# A nanobody against an Spx/MgsR family transcriptional regulator

Target, an Spx/MgsR family transcriptional regulator: MRIYYYPACGTCKKALKWLDENKIGYEKRHIVEANLTVKEVEDIYKKSGLPIQKMFNTSGRVYKELNLKEKLKDMTEKEKLELLASDGMLLKRPILVNRTFALIGFKEDEYREKLL

Starting nanobody, numbered sequentially along the chain: QVQLQESGGGLVQAGGSLRLSCAASGRTDGIFFTGWYRQAPGKEREFVATIFRSGSTKYADSVKGRFTISRDNAKNTVYLQMNSLKPEDTAVYYCAALVKLRPSGSYYERGVGEYWGQGTQVTVSS

All structures here are computed, so every effect on binding is a prediction rather than a measurement.

## The CDR2 and CDR3 loops

Binder Phe52 rests against target Asp74 and Met75, binder Lys58 contacts target Glu70 and Asp74, and binder Val112 touches target Leu66. How do Phe52Tyr, Lys58Arg and Val112Ile together affect recognition?

Predicted recognition improves, and this variant becomes the incumbent, the design on which further mutations are made. Tyr52 adds a hydrogen bond to the backbone of target Lys71. Arg58 keeps the salt bridge and hydrogen bond to target Glu70, while Ile112 reaches target Val62, Leu66, Leu83, Asp87 and Leu90. The extra bond or the broader packing may help, but this variant cannot separate them.

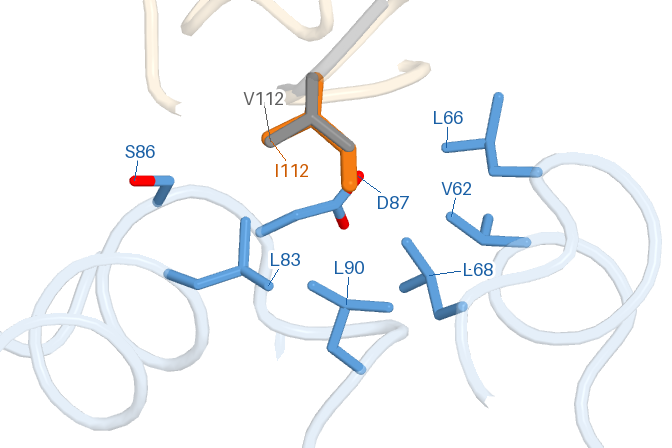
Val112Ile, with the old side chain gray, the new one orange and target residues, including Val62, Leu66, Leu83 and Leu90, blue. In every panel, a dashed line is a polar contact in that particular model; the text counts only contacts that most of the models share.

Binder Arg53 forms a salt bridge with target Glu82, while binder Tyr108 has no lasting partner. Do Arg53Tyr and Tyr108Asn confer improved recognition?

No, predicted recognition worsens, and the incumbent stays. Tyr53 bonds through its backbone to target Glu79, Asn108 finds no partner, and binder Arg58 loses its hydrogen bond to target Glu70. Giving up the charge pair with Glu82 is a plausible cost, though neither mutation is tested alone.

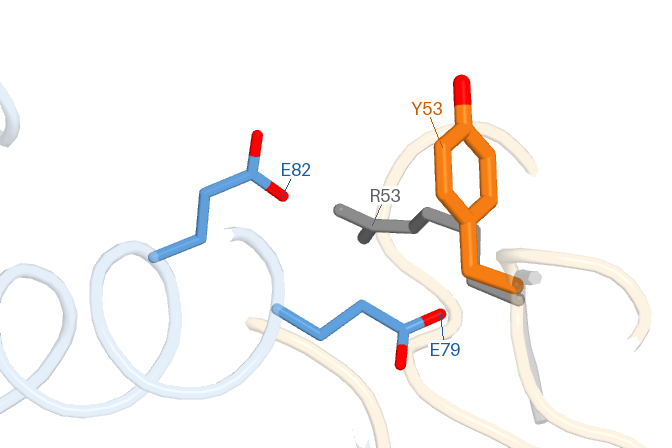
Arg53Tyr beside target Glu79 and Glu82.

## Around target Lys71

Binder Phe33 lies against target Lys71 and Met75. Suppose Phe33Leu were present: would the nanobody become a poorer binder?

No, it is predicted to be a much better one, and Leu33 is carried forward. Leucine keeps only the contact with target Lys71. Elsewhere, binder Arg58 gains target Lys73 and binder Leu98 gains target Leu68, while binder Ile112 leaves target Val62 and Leu90. The smaller hydrophobic side chain may let its neighbours settle more comfortably while still reaching the lysine.

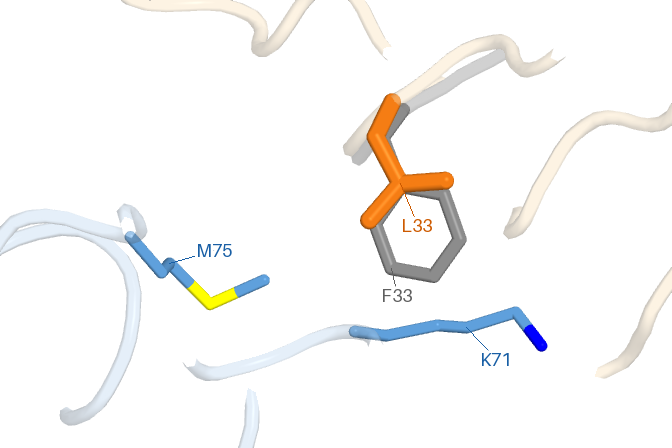
Phe33Leu beside target Lys71 and Met75.

Binder Tyr52 and Arg58 hydrogen-bond to the target backbone at Lys71 and Glu70, respectively, and binder Gly113 grazes target Leu66. What is the verdict on Tyr52Asn, Arg58His and Gly113Val?

They are predicted to be strongly detrimental and are dropped. The variant cannot be placed reliably on the target, so its contacts are unknown. Shorter side chains at 52 and 58 might fall short of their partners, and valine might strain the loop where glycine fits.

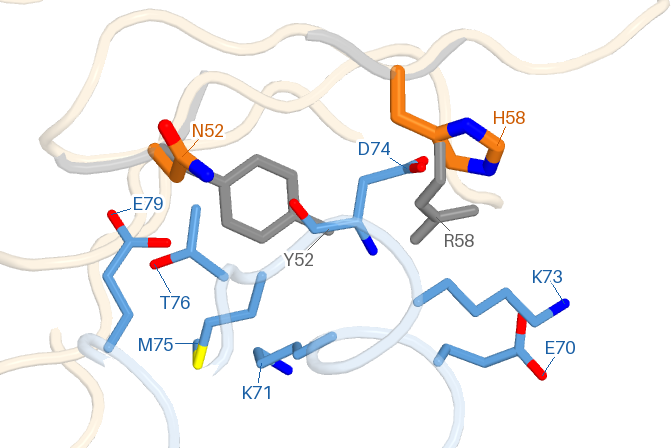
Tyr52Asn and Arg58His, overlaid on the incumbent's pose, near target Glu70, Lys71, Asp74 and Met75.

Binder Leu33 touches target Lys71, binder Arg58 meets target Glu70, Lys73 and Asp74, and binder Gly113 skims target Leu66. Do Leu33Asp, Arg58Lys and Gly113Tyr weaken or strengthen the grip?

They greatly weaken the predicted grip, so the incumbent stands. No dependable binding arrangement emerges. Aspartate might seem a natural partner for lysine, but much of a lysine side chain is hydrocarbon, which may favor a nonpolar neighbour. Either of the other mutations could also be responsible.

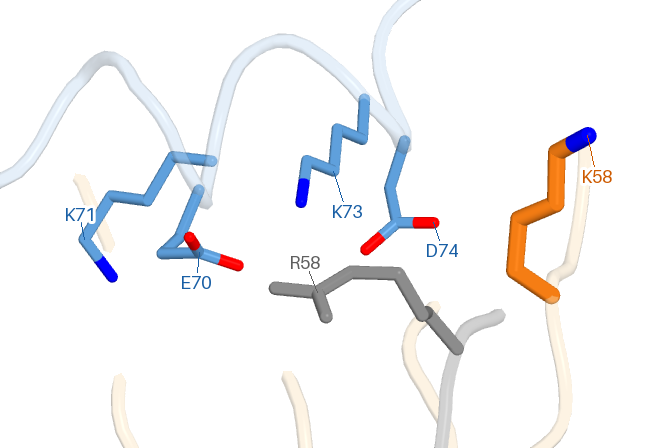
Arg58Lys with target Glu70, Lys71, Lys73 and Asp74.

Binder Arg58 bonds to target Glu70, binder Ser104 has no regular contact, and binder Ile112 sits against target Leu66, Leu83 and Asp87. What do Arg58Asn, Ser104Gly and Ile112Val do to recognition?

Predicted recognition suffers badly, and none is kept. The modelled complex is too uncertain for its contacts to explain why. Asparagine lacks arginine's reach and charge, which could matter, but the three effects cannot be untangled.

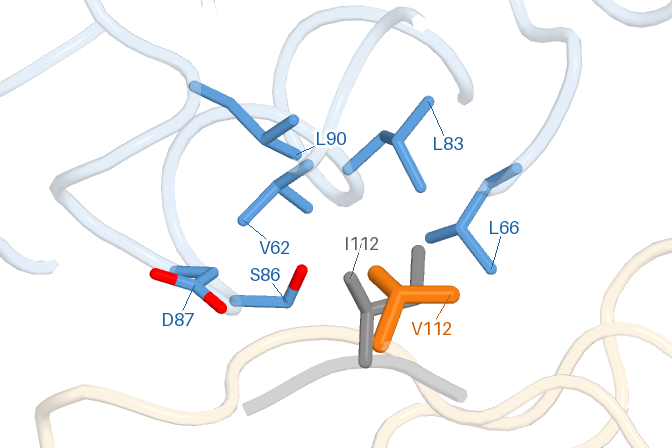
Ile112Val, overlaid on the incumbent's pose, near target Leu66, Leu83 and Asp87.

Binder Tyr52 bonds to the backbone of target Lys71 and leans on target Asp74 and Met75. Does returning to the original residue with Tyr52Phe improve recognition?

No, predicted recognition worsens sharply, and tyrosine stays. Phenylalanine preserves the packing but loses the hydrogen bond. Binder Leu98 also leaves target Leu68, and new contacts between binder Tyr108 and target Glu33 do not compensate. Because only a hydroxyl is removed, its bond to the target backbone is probably important.

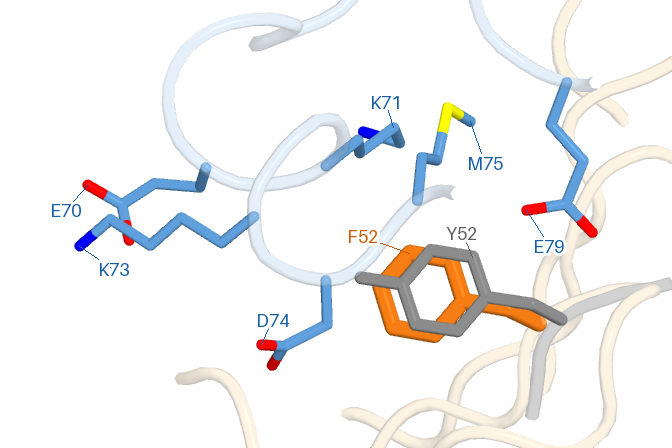
Tyr52Phe with target Lys71, Asp74 and Met75.

## The target helices bearing Leu66 and Glu82

Binder Phe32 covers target Glu82, Leu83 and Ser86; binder Leu98 meets target Leu66, Leu68 and Lys71; and binder Lys100 touches target Ser86. Would Phe32Leu, Leu98Lys and Lys100Arg make a poorer binder?

Yes, a far poorer one is predicted, and the incumbent remains. There is no trustworthy pose to inspect. Lys98 would bring a positive charge beside two target leucines and a lysine, and Leu32 would offer less packing surface, so several causes are plausible.

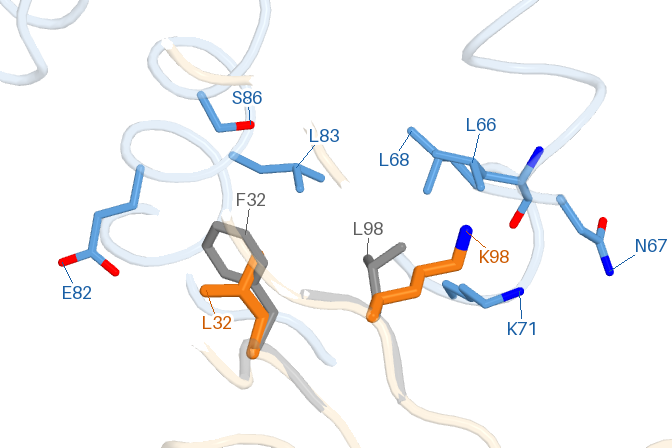
Phe32Leu and Leu98Lys, overlaid on the incumbent's pose, near target Leu66, Leu68, Lys71, Glu82 and Leu83.

Binder Arg53 pairs with target Glu82 and, like binder Ser54, hydrogen-bonds to target Glu79, while binder Tyr108 lacks a steady partner. What is the verdict on Arg53Glu, Ser54Lys and Tyr108Phe?

The computed effect is severely detrimental, and the variant is set aside. Its position on the target is unresolved. Glu53 would face two target glutamates, making repulsion a reasonable suspect, though the other mutations may contribute.

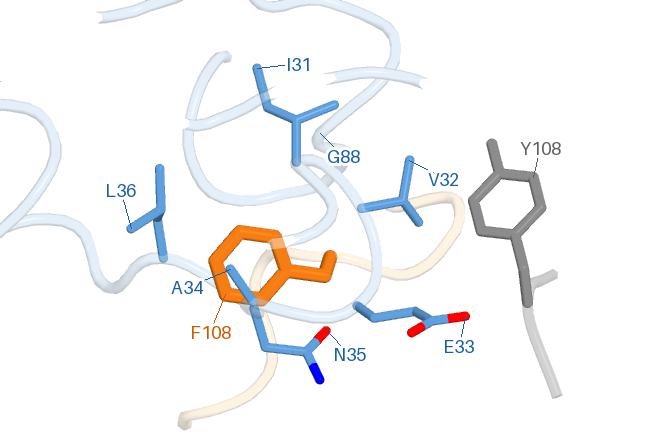
Tyr108Phe, overlaid on the incumbent's pose, near target Val32, Glu33 and Asn35.

Binder Ser106 makes no consistent contact, and binder Ile112 touches target Leu66, Leu83 and Asp87. Do Ser106Pro and Ile112Val weaken or strengthen the grip?

They strengthen the predicted grip, and both enter the incumbent. Val112 retains target Leu66 and Leu83, while binder Tyr108 takes over the packing against target Asp87. Pro106 has no steady contact but may stiffen CDR3 in a useful shape. Neither mutation earns sole credit, although isoleucine at 112 is evidently dispensable here.

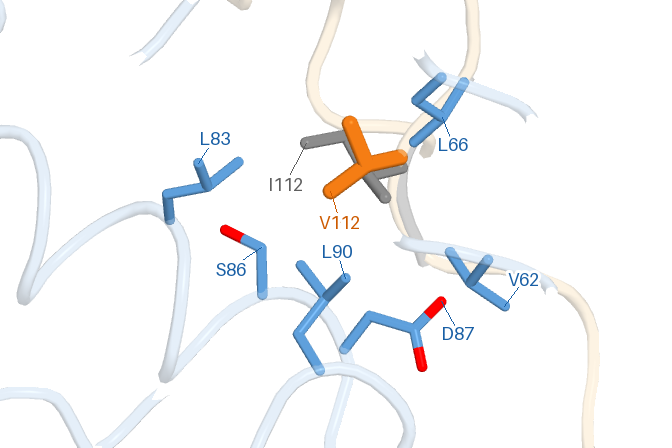
Ile112Val with target Leu66, Leu83 and Asp87.

## Along the target from Glu70 to Asp87

Binder Arg58 now pairs with target Glu70 and lies along target Lys73 and Asp74. Binder Pro106 has no regular partner, and binder Gly113 brushes target Leu66. How do Arg58Lys, Pro106Ser and Gly113Lys affect recognition?

Predicted recognition suffers, so the incumbent is retained. Lys58 keeps the salt bridge and hydrogen bond to target Glu70 but loses arginine's packing, and neither Ser106 nor Lys113 engages the target steadily. Among other shifts, binder Leu98 leaves target Leu68 and Lys71. Reduced packing or a looser CDR3 could account for the decline.

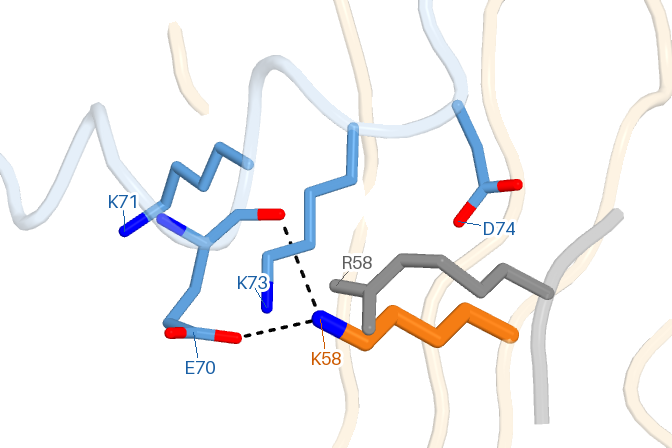
Arg58Lys beside target Glu70, Lys73 and Asp74.

Binder Phe32 rests on target Glu82 and Leu83. Does Phe32Leu alone confer improved recognition?

No, predicted recognition becomes much worse, and Phe32 stays. Leu32 only grazes target Leu83 and Ser86. Binder Leu98 and Tyr108 also lose packing, although binder Val112 gains a backbone hydrogen bond to target Asp87. The ring's bulk seems necessary to reach this helix, even though the same substitution helps at neighbouring position 33.

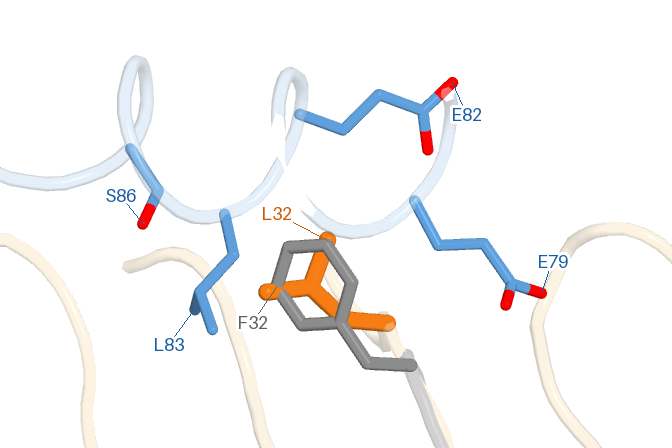
Phe32Leu beside target Glu82, Leu83 and Ser86.

Binder Leu33 contacts target Lys71, and binder Arg58 spans target Glu70, Lys73 and Asp74. With Leu33Ala and Arg58Lys, would the nanobody bind more poorly?

Yes, it is expected to bind far more poorly, and both are discarded. Ala33 has no stable contact. Lys58 keeps only the salt bridge to target Glu70 and packing against target Asp74, and binder Tyr108 lets go of target Asp87. Alanine may be too short for position 33, though Lys58 could share the blame.

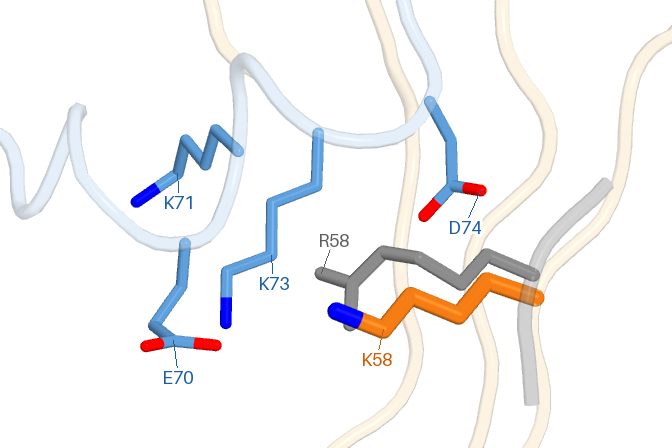
Arg58Lys near target Glu70, Lys71, Lys73 and Asp74.

Binder Tyr52 now bonds to the backbone of target Lys71 and Asp74, and presses against both residues and target Met75. What is the verdict on Tyr52Leu?

It is predicted to be highly detrimental, and Tyr52 is kept. Leu52 touches only target Met75, and binder Arg53 and Tyr108 each lose a hydrogen bond. As with phenylalanine, the missing hydroxyl probably matters, and here the ring's packing goes too.

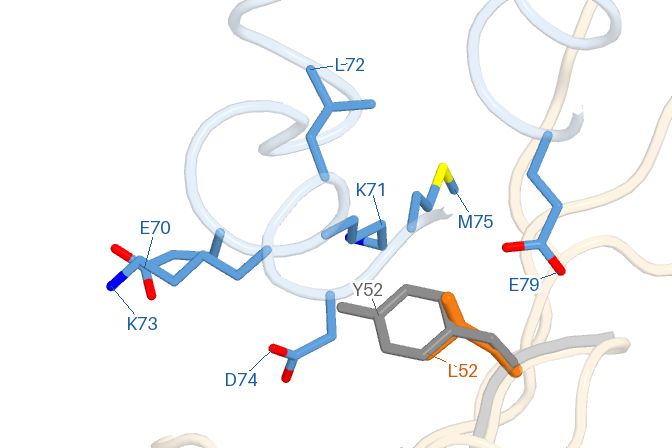
Tyr52Leu with target Lys71, Asp74 and Met75.

Binder Leu33 touches target Lys71, binder Thr50 just reaches target Glu70, and the backbone of binder Gly111 bonds to target Asp87. Do Leu33Glu, Thr50Tyr and Gly111Asn weaken or strengthen the grip?

They weaken the modelled grip greatly, leaving the incumbent in place. No reliable pose is available to show why. An acid at 33, crowding at 50 or a disturbed turn at 111 could each be responsible.

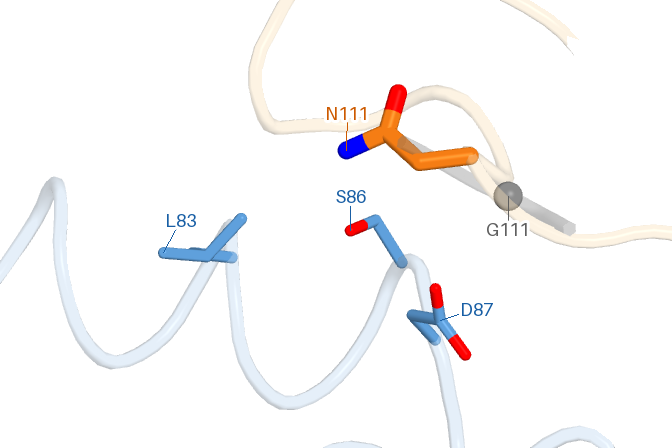
Gly111Asn near target Leu83, Ser86 and Asp87.

## The whole interface

The best design carries Phe33Leu, Phe52Tyr, Lys58Arg and Ser106Pro. Its interface is modelled with confidence, and it is predicted to bind far better than the starting nanobody.

Final sequence: QVQLQESGGGLVQAGGSLRLSCAASGRTDGIFLTGWYRQAPGKEREFVATIYRSGSTRYADSVKGRFTISRDNAKNTVYLQMNSLKPEDTAVYYCAALVKLRPSGPYYERGVGEYWGQGTQVTVSS

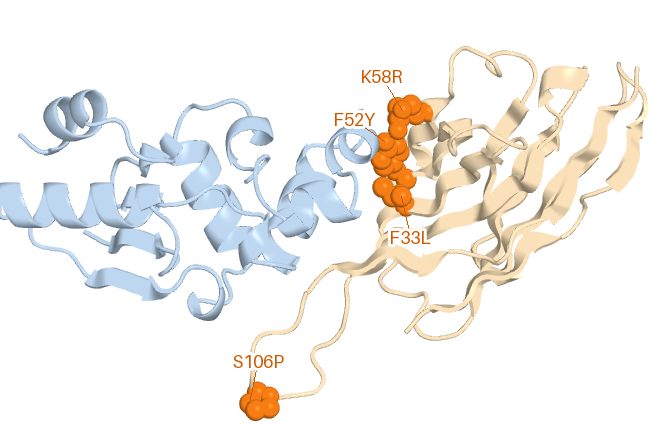
The final complex, with the target pale blue, the binder pale orange and side chains that differ from the start as orange spheres.

The predictions most clearly favor three binder residues, each tested by a single mutation. Tyrosine at 52 supplies a ring for packing and a hydroxyl for the target backbone at Lys71 and Asp74. Phenylalanine at 32 covers target Glu82 and Leu83, and leucine at 33 suits target Lys71 better than phenylalanine does.

Combined mutations give more tentative support to binder Arg53 opposite target Glu82, binder Arg58 opposite target Glu70, and a hydrophobic binder Leu98 against target Leu66 and Leu68. They also lean toward Pro106, Gly111 and Gly113 in CDR3. Valine and isoleucine at binder position 112 both appear in improved variants.

The predictions argue against removing the binder's hydroxyl at 52 or shrinking its Phe32 to leucine. With less certainty, they discourage alanine or an acid at 33, an acid at 53, shorter side chains at 58 and a positive charge at 98.